# Mutating a nanobody against a PIN family toxin

Our target was a bacterial protein, the putative toxin-antitoxin system toxin component, PIN family.

Target sequence: MSDSKRFVIDSNLLISRLLLPDSASARAVRCALACGTLLFSKESLTELGQVLQRPKFDRYLTLPERRHFLLLLHRIGQEVVITRRVQACRDPKDDMILEVALNGQAHAIITGDKDLLVLHPYLGVPILTAAQFLETYGSDAAL

Starting nanobody, numbered sequentially: DVQLVESGGGLVQPGGSLRLSCAASESNYIIRYAAWYRQGPGEQRELVAVIDVFGGTDYADSVKGRFTISRDNAKNMVYLLMSNLRPEDTAVYYCNRGRGGPWGQGTQVTVSS

Every structure and binding outcome here was predicted, and none was tested by experiment.

## I30V, F54L and D58S

We began with three mutations. Binder I30 rested against target R75 and I76, and binder D58 formed a salt bridge with target R30. Binder F54 lay among target R17, V29, L33, F69 and L72.

The variant ranked about level with the starting design, which remained the incumbent. V30 made no steady contact, S58 traded the salt bridge for target L143, and L54 kept much of the hydrophobic patch, perhaps enough to hold the interface.

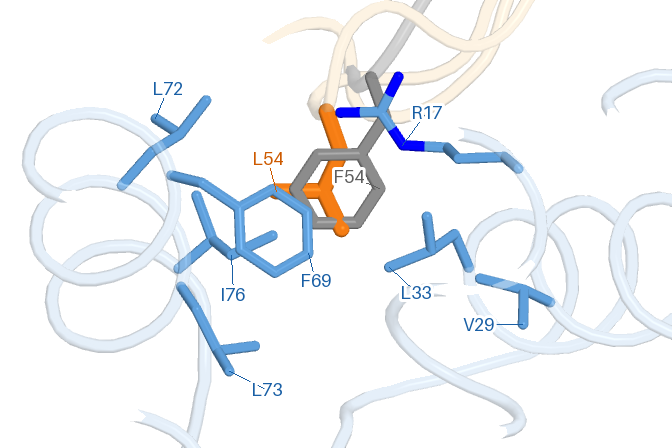
F54L amid target R17, V29, L33, F69 and L72, with the old side chain gray, the new one orange and target residues blue. Dashes in these pictures mark polar contacts in a single prediction; a bond that most other predictions lack is treated as absent in the text.

## Y33M, G56I and T57I

Binder Y33, in CDR1, leaned on target R30 and A34. In CDR2, G56 grazed target R17 and R30, and the T57 backbone hydrogen-bonded to R30.

Predicted affinity decreased. M33 kept the tyrosine's partners and I56 reached target R17, but I57 lost the hydrogen bond. We could not assign blame to any one mutation.

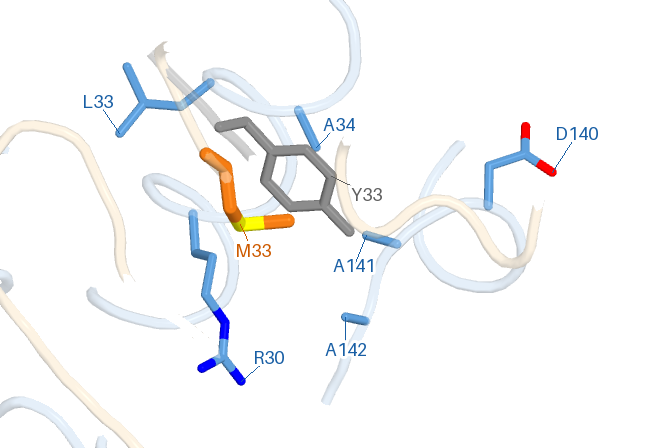
Y33M beside target R30, L33 and A34.

## F54D, G100L and G101E

Here binder F54, on its hydrophobic patch, changed along with two CDR3 glycines that had no lasting target contact.

This variant ranked far lower and could not be placed reliably on the target. Burying a carboxylate among nonpolar side chains was the likely cost, although the CDR3 mutations may have contributed.

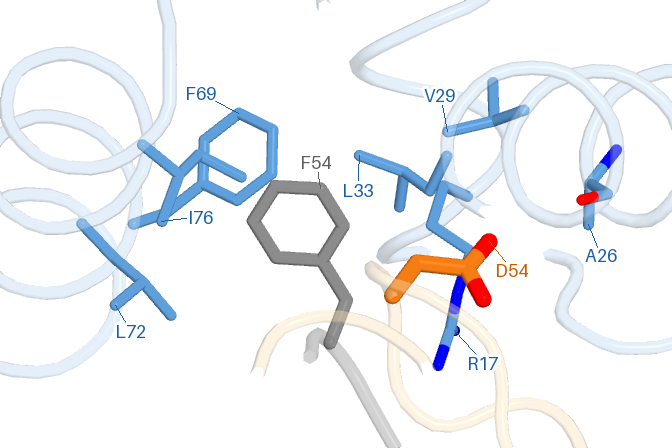
F54D laid onto the earlier design's pose, near target V29, L33, F69 and L72.

## T57I

Next, T57I came alone, at the binder position whose backbone bonded to target R30.

The ranking hardly moved, and the incumbent stayed. I57 only brushed R30, so that bond seemed dispensable. This pointed to Y33M, G56I or the combination as the source of the earlier loss.

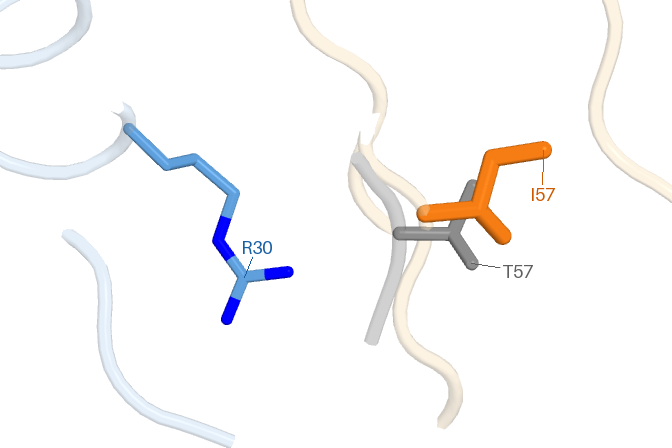
T57I beside target R30.

## R32K

Binder R32, in CDR1, hydrogen-bonded to the backbone of target G36 and lay against target I76.

Lysine outperformed arginine in silico, giving us a new incumbent. K32 kept both interactions and added target L33. Its slimmer chain may have fitted the nonpolar surface better while still reaching the backbone.

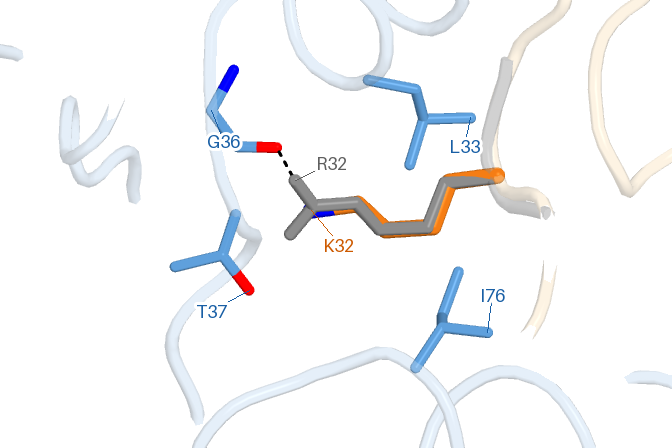
R32K among target L33, G36, T37 and I76.

## I30V, V50L and D58S

Binder I30 touched target R75 and I76. In CDR2, V50 pressed on target R30, and D58 paired with its charge.

The result was a predicted gain, and all three mutations were carried forward. V30 kept its partners, L50 added target A142 and L143, and S58 nearly let go of R30, which now formed a salt bridge with binder D52. Binder Y33 also bonded to the A142 backbone. Leucine's longer reach may have helped, but its effect was not isolated.

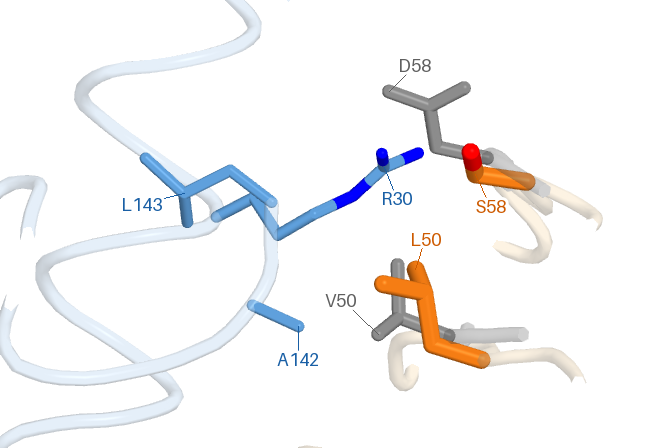
V50L and D58S near target R30, A142 and L143.

## G56S

Binder G56, with no side chain, only skimmed target R17 and R30.

Predicted affinity was essentially unchanged, so glycine stayed. S56 hydrogen-bonded to R30 while binder D52 lost its salt bridge to that arginine, plausibly an even exchange.

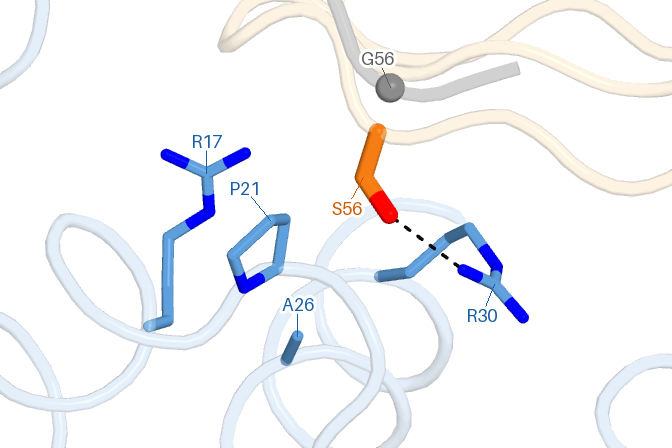
G56S near target R17, P21, A26 and R30.

## D52Q

In the incumbent's CDR2, D52 formed salt bridges with both target R17 and R30.

Glutamine brought a large predicted loss, with no dependable pose. A longer, neutral side chain probably suited the space between two arginines less well than a short acid.

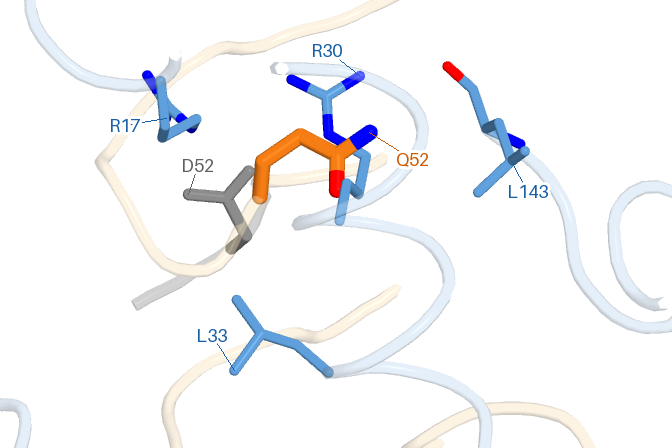
D52Q laid onto the earlier design's pose, near target R17, R30 and L33.

## K32R, Y33N and S58D

Binder K32 contacted target L33, G36 and I76, while binder Y33 met target R30, A34 and A142. Binder S58 barely reached R30.

The variant underperformed badly in silico, and its placement was uncertain. Two mutations restored residues tolerated in the starting design, so suspicion fell on losing the aromatic ring, though we could not separate the three.

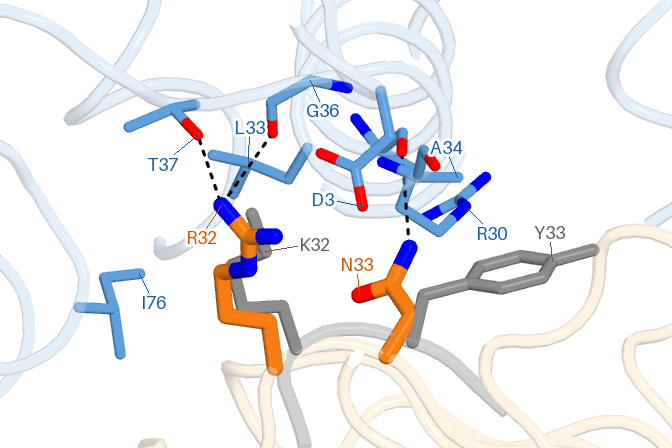
K32R and Y33N with target R30, L33, A34, G36 and I76.

## R99K

Over in CDR3, binder R99 formed a salt bridge with target D140, touched target C35 and bonded backbone to backbone with target A34.

Lysine ranked about the same and was not kept. The backbone bond survived, while the salt bridge disappeared. Binder Y37 picked up D140, which may have compensated.

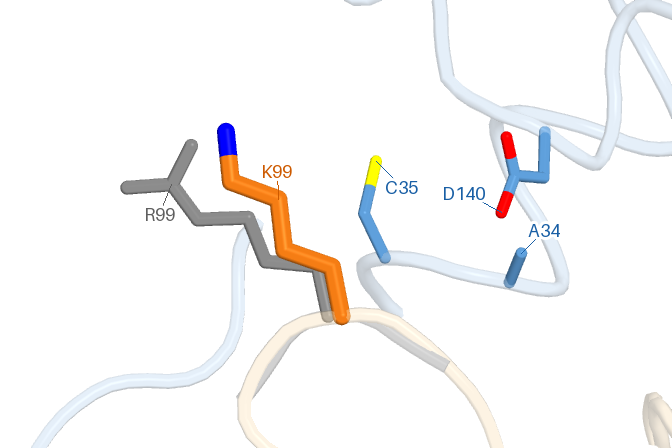
R99K beside target A34, C35 and D140.

## D52Y

We returned to binder D52, still paired with target R17 and R30, this time with tyrosine.

The mutation was predicted to diminish binding sharply, and no convincing pose emerged. Like glutamine, tyrosine added bulk and removed charge, and either could have been responsible.

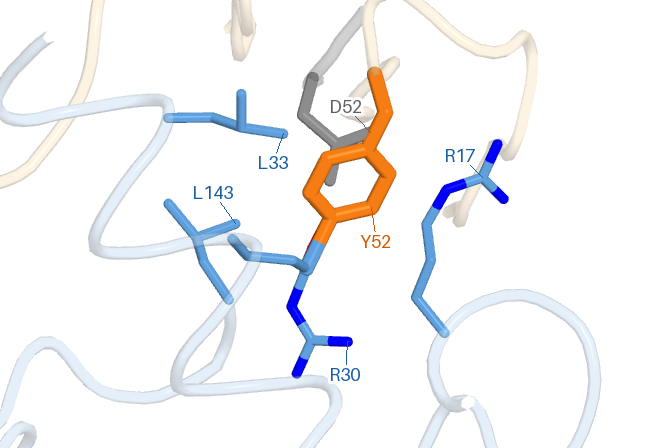
D52Y with target R17, R30, L33 and L143.

## Y33L, L50I and T57W

Binder Y33 and L50 both contacted target R30 and A142, with Y33 also on target A34 and L50 on target L143. Binder T57 now merely grazed R30.

This was roughly a tie, so the incumbent stood. Both A142 contacts vanished and W57 scarcely touched the target, but binder F54 gained target L14, L38 and I76. That extra packing may have offset the losses.

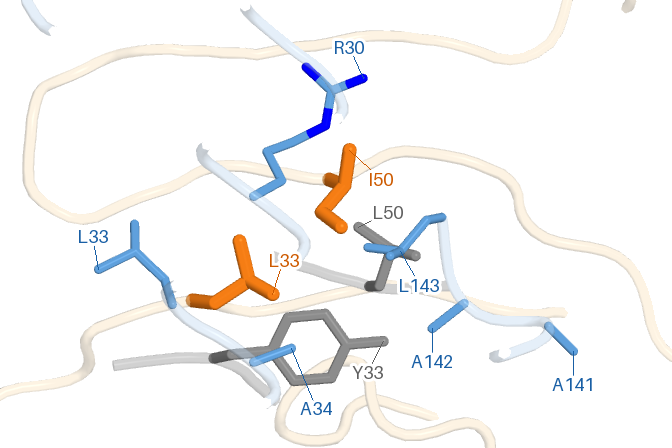
Y33L and L50I near target R30, A34, A142 and L143.

## Y33L

What about Y33L alone? Besides its packing, the binder's tyrosine hydrogen-bonded to the backbone of target A142.

This variant ranked lower. Leucine kept target R30 and A34 and reached L143, but the hydrogen bond went, as did the links from binder D52 to R30 and from the R99 backbone to A34. Tyrosine seemed to support this polar network, and the previous variant's other mutations apparently made up for its absence.

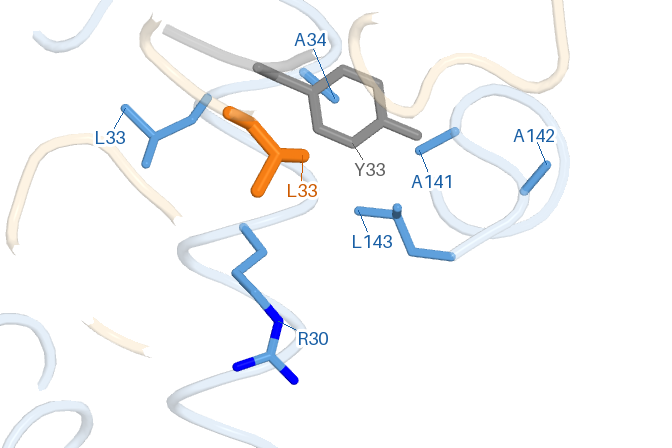
Y33L among target R30, A34, A142 and L143.

## R97G

Binder R97, in CDR3, made only glancing contact with target A34.

Removing its side chain left predicted affinity about where it was, and the incumbent held. Glycine grazed A34 too, suggesting that the arginine contributed little to the interface.

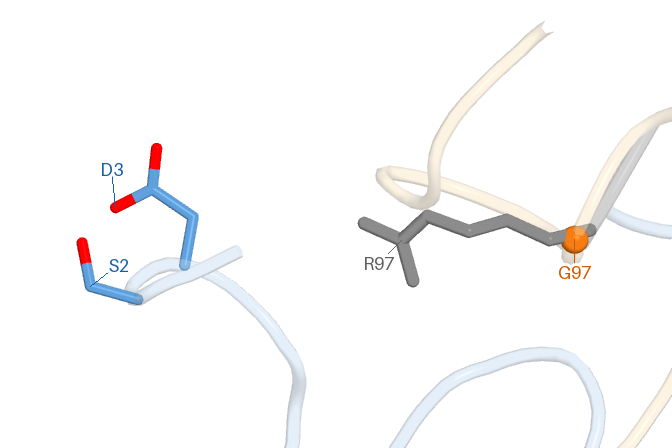
R97G with target S2 and D3.

## K32S

Binder K32 lay across target L33 and I76 and bonded to the G36 backbone.

With serine, predicted affinity decreased steeply. Only the I76 contact remained. Lysine and arginine had both reached G36, so serine was probably too short.

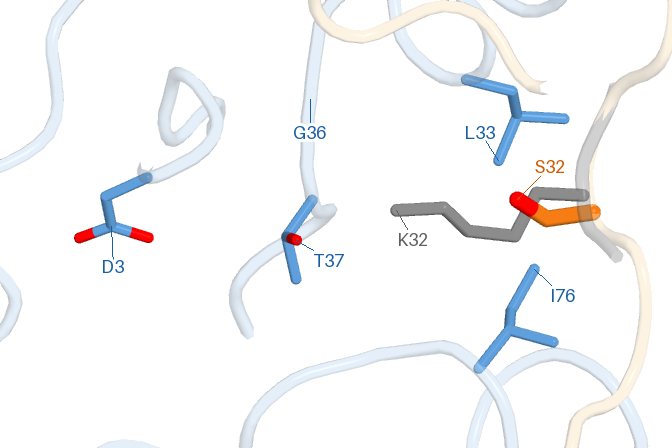
K32S near target L33, G36, T37 and I76.

## L50V, V53I and G56S

All three mutations fell in the binder's CDR2. L50 touched target R30, A142 and L143, V53 sat on target L72 and I76, and G56 skimmed target R17 and R30.

Together they were predicted to boost binding, and the variant became the incumbent. V50 kept R30 and L143, I53 kept both partners, and S56 hydrogen-bonded to R30 as binder D52 lost that salt bridge. Isoleucine may have filled the hydrophobic surface better. G56S alone had been neutral, however, and the other two mutations were not isolated, so the credit belonged to the set.

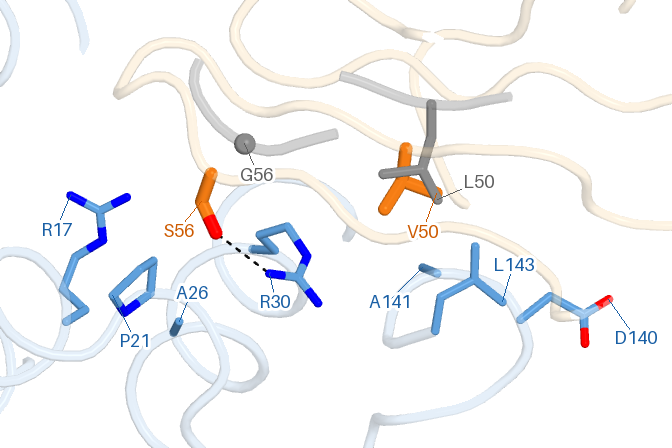
L50V and G56S near target R17, R30 and L143.

## What the predictions favored

That variant was the best overall and ranked far higher than the start, with a confidently modelled interface. It carried I30V, R32K, V53I, G56S and D58S.

Final sequence: DVQLVESGGGLVQPGGSLRLSCAASESNYVIKYAAWYRQGPGEQRELVAVIDIFGSTSYADSVKGRFTISRDNAKNMVYLLMSNLRPEDTAVYYCNRGRGGPWGQGTQVTVSS

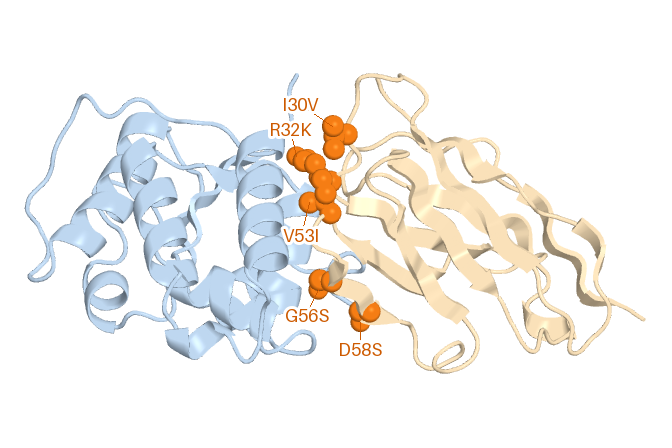
The final complex, with the target pale blue, the binder pale orange and side chains that differ from the start as orange spheres.

So what did this target want? The predictions favored hydrophobic cover for its helices: binder F54 over target V29, L33, F69, L72 and L73, with binder I53 and V30 beside target I76. At binder position 32 they favored a long hydrogen-bond donor, preferably lysine, reaching the target's G36 backbone. At binder position 33 they favored tyrosine, which could both pack and bond to the backbone of the target's tail.

Around target R30, they favored aspartate at binder position 52, accepted several aliphatic residues at 50, and accommodated serines at 56 and 58. In the final model, D52 mainly packed against target R30 and L33, so its compact size may have mattered as much as its charge. The binder's CDR3 arginines tolerated the substitutions tried.

The changes to avoid in the binder, by these predictions, were a short side chain at 32, a larger neutral one at 52, replacing the tyrosine at 33 without compensation and, less certainly, a charge at 54.